User: The target is the flagellar basal body rod protein FlgB from Actinomycetes: MLESVTSSALISALDGLALRQRSIAENIANVNTPDYHAKRVRFEDELRAAVESGSGTVSPTVQRSLEPTRLNGNNVNLDTETLSNIDTVLRFQFASQAIGGQAASISKAIGQASA

The starting nanobody, numbered sequentially, is: QVQLVESGGGPVEAGGSLRLSCAASGRTSNIFAMAWFRQAPGKEREFLSVLRILTNIASIADSVKGRFTMSRDPAKITVYLQMNGLKPEDTAVYYCAASKTFRVGGLTRPEEYGDWGQGTQVTVSS

Here is the predicted structure of the unmutated complex.
Amino acid sequence: MLESVTSSALISALDGLALRQRSIAENIANVNTPDYHAKRVRFEDELRAAVESGSGTVSPTVQRSLEPTRLNGNNVNLDTETLSNIDTVLRFQFASQAIGGQAASISKAIGQASA
Amino acid sequence: QVQLVESGGGPVEAGGSLRLSCAASGRTSNIFAMAWFRQAPGKEREFLSVLRILTNIASIADSVKGRFTMSRDPAKITVYLQMNGLKPEDTAVYYCAASKTFRVGGLTRPEEYGDWGQGTQVTVSS
Repeated sequence: MLESVTSSALISALDGLALRQRSIAENIANVNTPDYHAKRVRFEDELRAAVESGSGTVSPTVQRSLEPTRLNGNNVNLDTETLSNIDTVLRFQFASQAIGGQAASISKAIGQASA
Repeated sequence: QVQLVESGGGPVEAGGSLRLSCAASGRTSNIFAMAWFRQAPGKEREFLSVLRILTNIASIADSVKGRFTMSRDPAKITVYLQMNGLKPEDTAVYYCAASKTFRVGGLTRPEEYGDWGQGTQVTVSS
């Protein structure tokens, strides 16, 4: 009852996208911080593999960006981060709507009554 | 390091209510999920509920759905388990657990959690 394979995958995708969004926000907040390197979050290949196997555990990869550094050692590329932010927000909205379409199993379980 | 401290346990009569809390401290920015488990004597740890911190999505085990509710303090990493309609069968040590790793799946198994509290005893008398 708590999950179908589709519902579990969508909830996991939301978690991955939220992690990516946090990393993007952190990068943007540090656009002028000396020696800061942007972080990148990848999880889609691992999520796909876990869904195909029916297994549970995968760890997403948080890696440092390979963008060129500026004189102050910072490699945040604001254009790249902005585009990634837009893509991440859109994917989050799509996954949230897909979960809403499965409201019979997910809405009851998300504990929104506690808010 | 993450430290988890449960509180709110104790004796209660059947039909009563308790609210457990779990305060997380230390390096809490990496916490991905927090969960409640319980372990009765001679039994394995039983999943009760999980809250996914980044999305605020909660899941409750079917065995306690309708009686137990999980929630969090919006300002800090403190989670609560409101337990209503308690039965003698609910007698157990209740544990708070945290995972710092993104995981695919329901997060219902104890091995998916790397940090555990000491537990708080709940004893339901008939």

Reply: All structures and binding effects here are computed rather than measured.

User: The first trial changes T to K at position 55 in CDR2 and G to K at position 106 in CDR3. What happens?

Reply: The starting design has no reliable pose, so its contacts are unknown. The variant scores below it and also lacks a clear pose, leaving the drop unexplained.

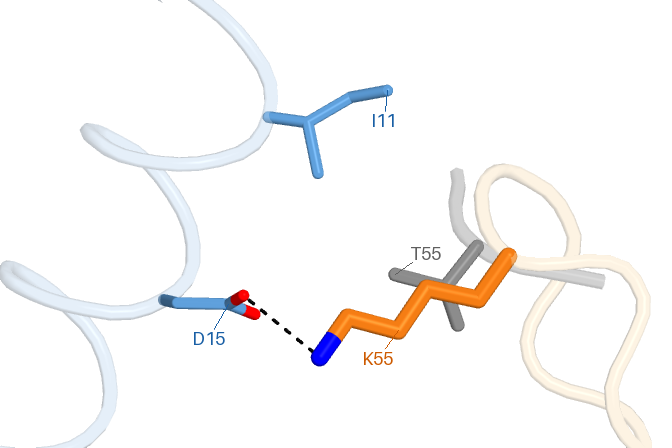
T to K at position 55, with the old binder overlaid on the new pose: old side chain gray, new orange, and target I11 and D15 blue. Throughout, dashed lines are the polar contacts of just the one model drawn; the text goes by what most predictions agree on, which may be fewer bonds.

User: What about I to L at position 57 in CDR2 and G to Y at position 105 in CDR3?

Reply: Neither old residue has known contacts. The pair is predicted to weaken binding, with no dependable pose to show why. The starting design remains the parent.

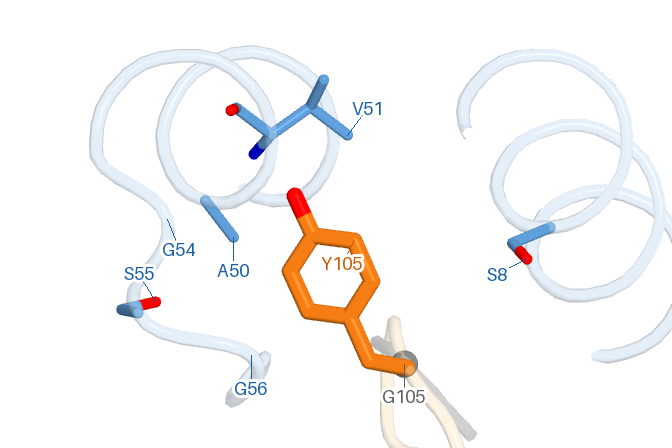
G to Y at position 105, with target S8, A50 and S55.

User: And S to Y at position 29 in CDR1, with F to S at position 102 in CDR3?

Reply: The old contacts are again unknown. This variant scores far above the parent and replaces it. In a now well-defined pose, Y29 lies against target L19, R22 and E26, and hydrogen-bonds to S23 and, through its backbone, R22. Binder S102 hydrogen-bonds to target S12 and D15 and pairs backbones with V58. Either change, or both, may anchor the loops.

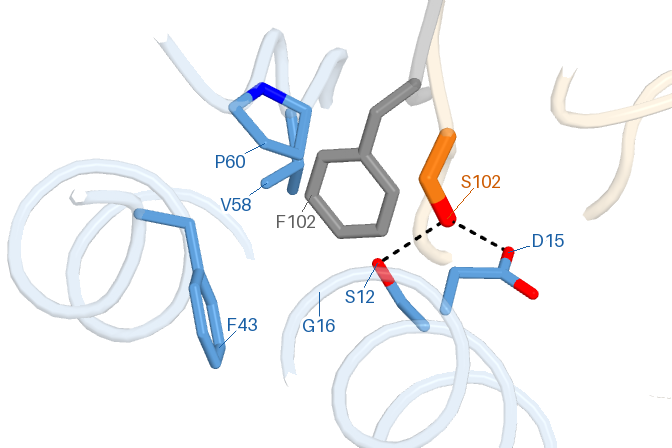
F to S at position 102, with target S12, D15 and V58.

User: Next is N to E at position 30 and V to T at position 104.

Reply: N30 in CDR1 grazes target L19. V104 in CDR3 rests on target A9, A50 and S55 and pairs backbones with G56. The changes are expected to reduce affinity sharply, so both are dropped. The pose becomes uncertain, perhaps because threonine's hydroxyl suits the alanine patch poorly, though the new charge could also matter.

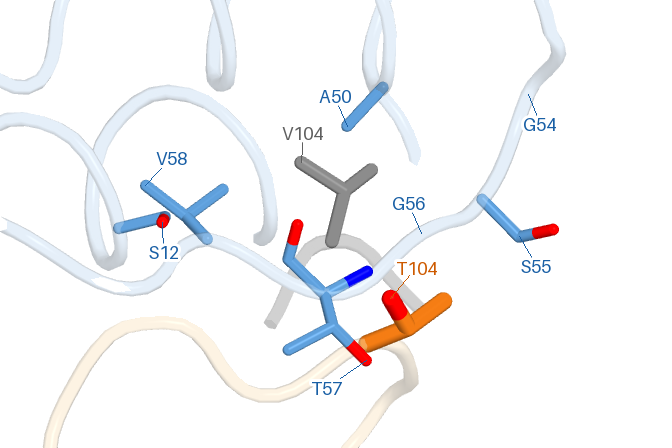
V to T at position 104, overlaid on the parent's pose, with target A50, S55 and G56.

User: How about F to L at position 32 and R to S at position 103?

Reply: F32 in CDR1 touches target D15, L19 and P60. R103 in CDR3 touches target G56 and hydrogen-bonds to T57. This design is predicted to bind better and becomes the parent. L32 keeps the same partners, while the backbones of S103 and V104 bond to target S12 and S8, respectively. Some neighbouring contacts disappear, suggesting that CDR3 resettles against the helix, but neither change is tested alone.

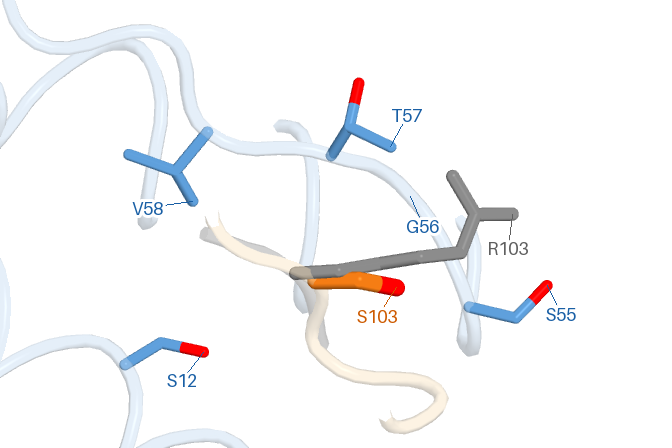
R to S at position 103, with target S12, G56 and T57.

User: What of I to R at position 57, T to V at position 101 and S to M at position 102?

Reply: I57 brushes target I11 and L14. In CDR3, T101 touches target S59, and S102 bonds to target S12, D15 and V58. The trio scores far below the parent and has no trustworthy pose. Arginine's charge may be unwelcome beside those nonpolar residues.

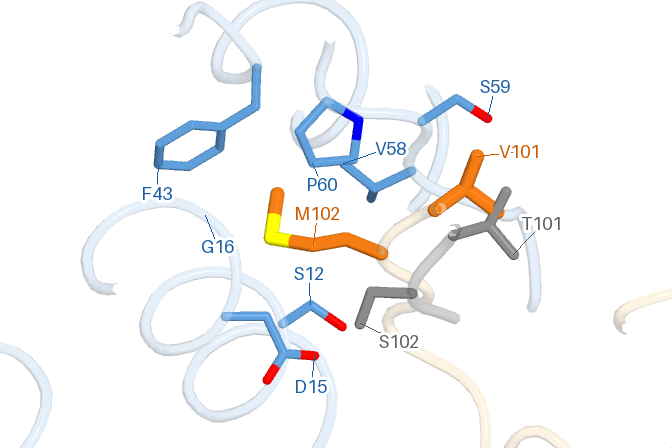
S to M at position 102 and T to V at position 101, overlaid on the parent's pose, with target S12, F43 and S59.

User: Take Y to F at position 29, T to K at position 55 and R to T at position 109.

Reply: Y29 hydrogen-bonds to target R22 and S23, T55 sits against target L14 and F92, and R109 in CDR3 skims target S55 and T57. The set is predicted to be very harmful, and the parent stays. No clear pose survives. Losing tyrosine's hydroxyl and putting lysine on a hydrophobic patch are both plausible causes.

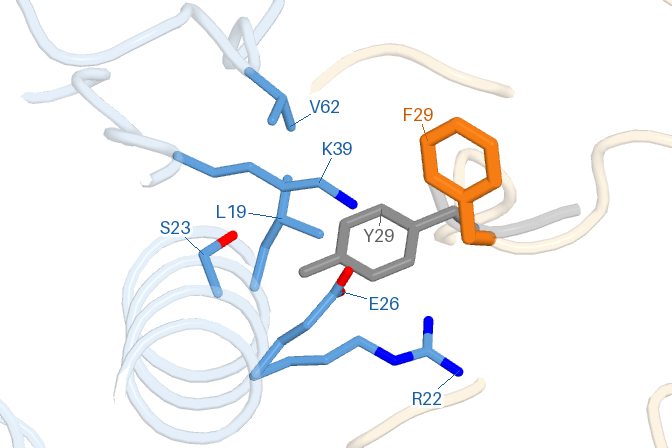
Y to F at position 29, overlaid on the parent's pose, with target L19, R22 and S23.

User: What about S to M at position 102 with V to I at position 104?

Reply: S102 bonds to target S12, D15 and V58, while V104 contacts target V5, A50, V51 and S55 and bonds to S8 and G56. The pair is predicted to be harmless but brings no gain, so the parent stays. M102 reaches target F43, L47 and P60, and I104 exchanges target V5 and S8 for A9 and G54. Both backbone pairings persist, and added packing may offset the lost hydrogen bonds.

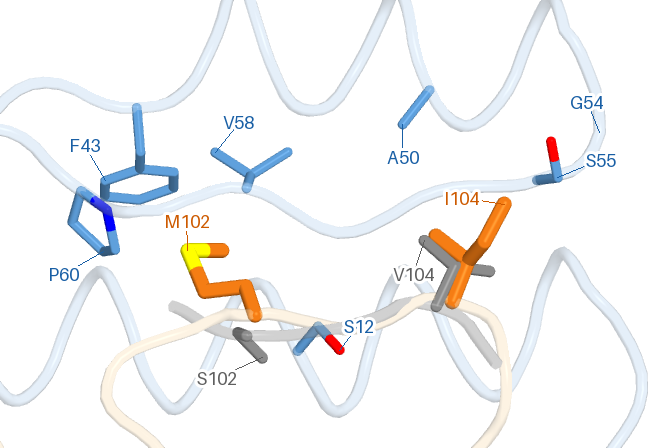
V to I at position 104 and S to M at position 102, with target F43, A50 and P60.

User: And L to S at position 32 with L to F at position 54?

Reply: L32 meets target D15, L19 and P60, and L54 in CDR2 meets target A18 and L19. These changes are predicted to weaken binding greatly and are discarded. The binder cannot be placed reliably. Serine may remove useful nonpolar packing, or phenylalanine may crowd the helix.

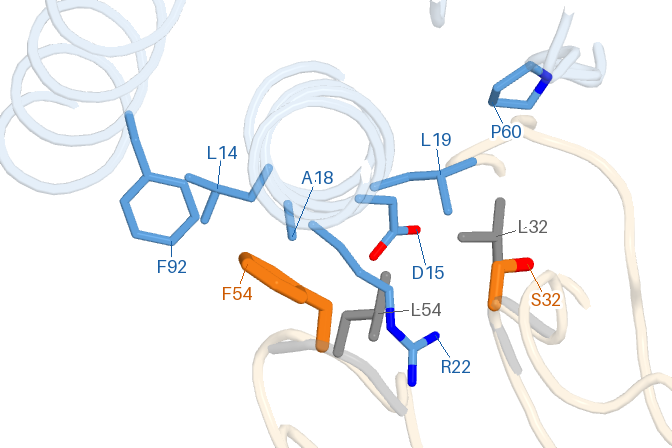
L to F at position 54 and L to S at position 32, overlaid on the parent's pose, with target A18, L19 and P60.

User: How does R to Y at position 52 fare with V to I at position 104?

Reply: R52 in CDR2 touches target I11 and forms a salt bridge with D15, and V104 sits by target V5 and A50. The variant scores far below the parent, with an uncertain pose. Since I104 is tolerated alongside M102, the lost salt bridge is the likelier cause.

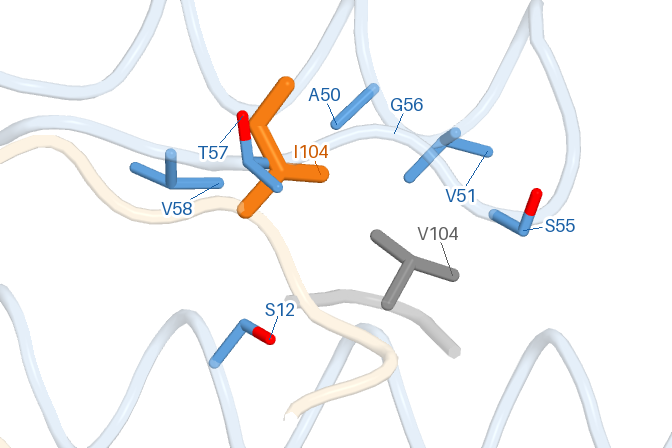
V to I at position 104, overlaid on the parent's pose, with target A50, V51 and G56.

User: Next is Y to M at position 29 and N to T at position 30.

Reply: Y29 engages target L19, R22 and S23, whereas N30 hardly reaches target L19. The pair is expected to reduce affinity greatly and is not kept. No firm pose emerges, possibly because methionine lacks tyrosine's ring and hydroxyl.

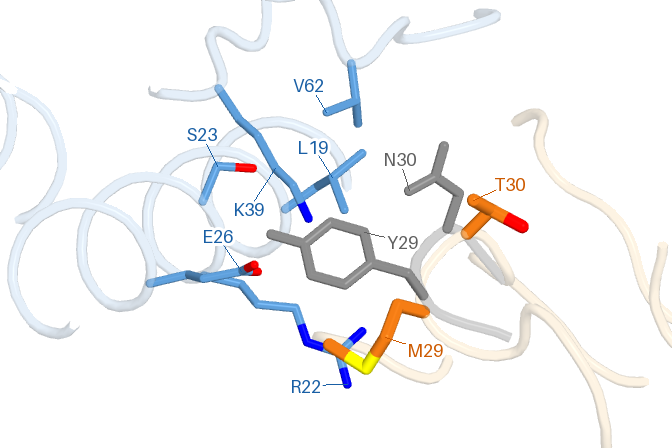
Y to M at position 29 and N to T at position 30, overlaid on the parent's pose, with target L19, R22 and S23.

User: What about S to V at position 103 and G to S at position 105?

Reply: The S103 backbone bonds to target S12, and G105 lightly touches target S55 and G56. This design is predicted to bind much worse than the parent. Its placement is unresolved, and the old contacts do not explain the loss.

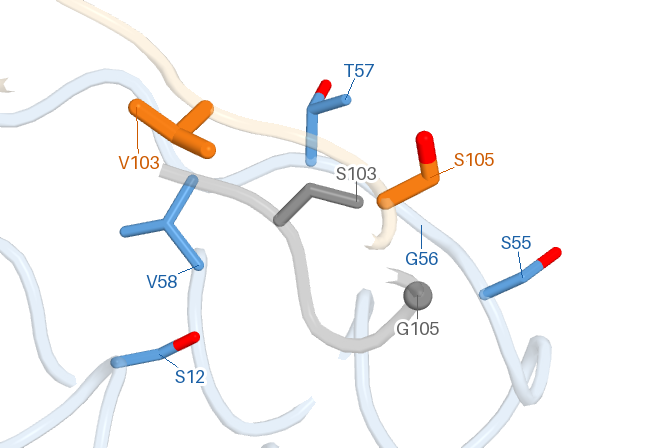
S to V at position 103 and G to S at position 105, overlaid on the parent's pose, with target S12, S55 and G56.

User: And T to S at position 55 with S to T at position 102?

Reply: T55 leans on target L14 and F92, and S102 bonds to target S12, D15 and V58. The result scores far below the parent and lacks a dependable pose. Removing a methyl at 55 may cost packing, or branching at 102 may disturb the backbone pairing.

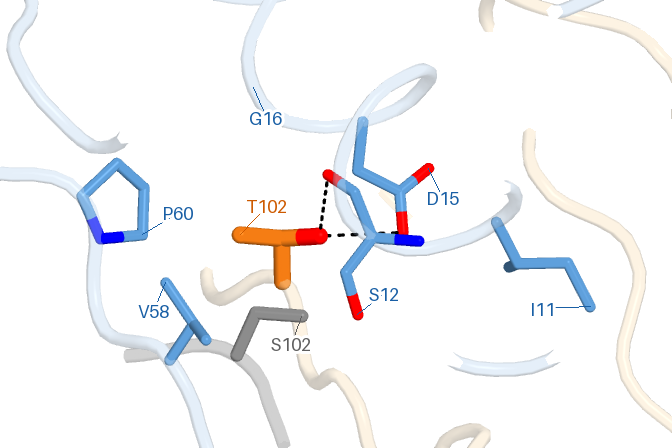
S to T at position 102, with target S12, D15 and V58.

User: Consider T to V at position 101, S to M at position 102 and G to P at position 105.

Reply: T101 touches target S59, S102 bonds to target S12, D15 and V58, and G105 grazes target S55 and G56. Together the changes are predicted to strengthen binding, giving a new parent. V101 adds contact with target V58, M102 fits against target S12, F43, V58 and P60, and P105 meets target S55. Backbone bonds to target S8 now come from S103 and G106. Nonpolar packing and a stiffer loop may both contribute.

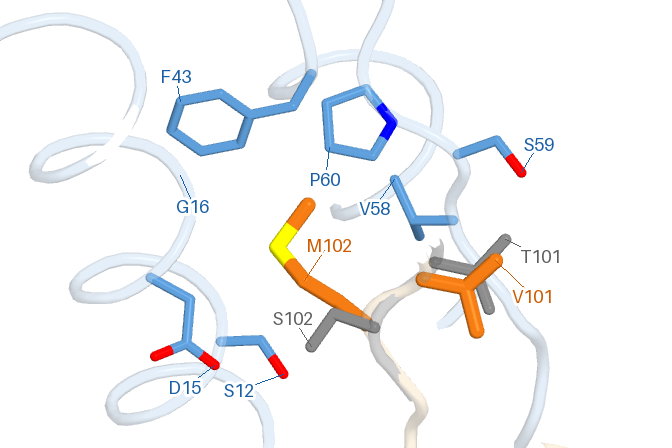
S to M at position 102 and T to V at position 101, with target F43, V58 and P60.

User: What about M to F at position 102 and V to P at position 104?

Reply: M102 lies among target S12, F43, V58 and P60. V104 touches target V5 and A50 and pairs backbones with G56. The changes are predicted to be very harmful and are dropped. F102 reaches further target residues, but P104 loses the bond to target G56, and P105 loses its packing against target S55. Proline's missing backbone NH is a likely cause, although phenylalanine's bulk could contribute.

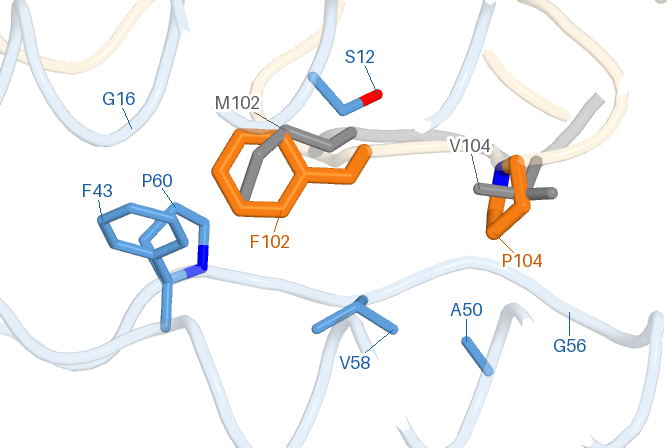
M to F at position 102 and V to P at position 104, with target F43, G56 and V58.

User: Which design comes out best, and what does this target want?

Reply: The design from the fourteenth trial, which scores far above the start: QVQLVESGGGPVEAGGSLRLSCAASGRTYNILAMAWFRQAPGKEREFLSVLRILTNIASIADSVKGRFTMSRDPAKITVYLQMNGLKPEDTAVYYCAASKVMSVPGLTRPEEYGDWGQGTQVTVSS

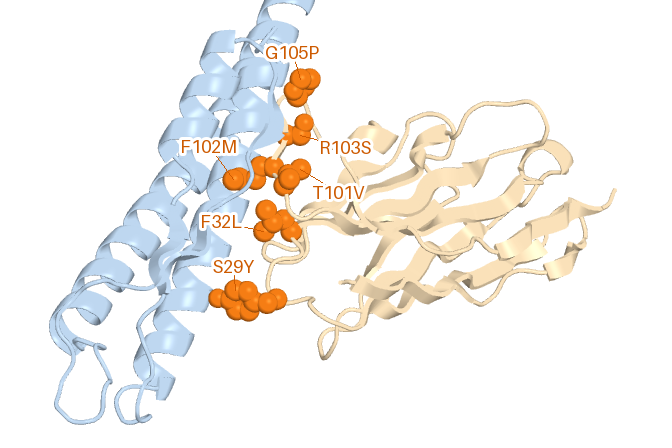
The final complex, with the target pale blue, the binder pale orange and side chains that differ from the start as orange spheres.

It carries Y29, L32, V101, M102, S103 and P105. The predictions favor a CDR3 whose backbone pairs with target V58 and G56 through positions 102 and 104. Around that pairing they favor valine at 101 and 104, serine at 103 and proline at 105, with methionine at 102 reaching target F43, though serine also serves there.

Along the target helix, they favor binder Y29 for R22 and S23, R52 for a salt bridge to D15, and L54 for A18 and L19. Binder T55 covers target L14 and F92, and L32 covers target P60.

Because the changes come in groups, the cautions are inferences: avoid proline or a polar side chain at 104, charge at 55 or 57, and losing the tyrosine at 29 or the arginine at 52.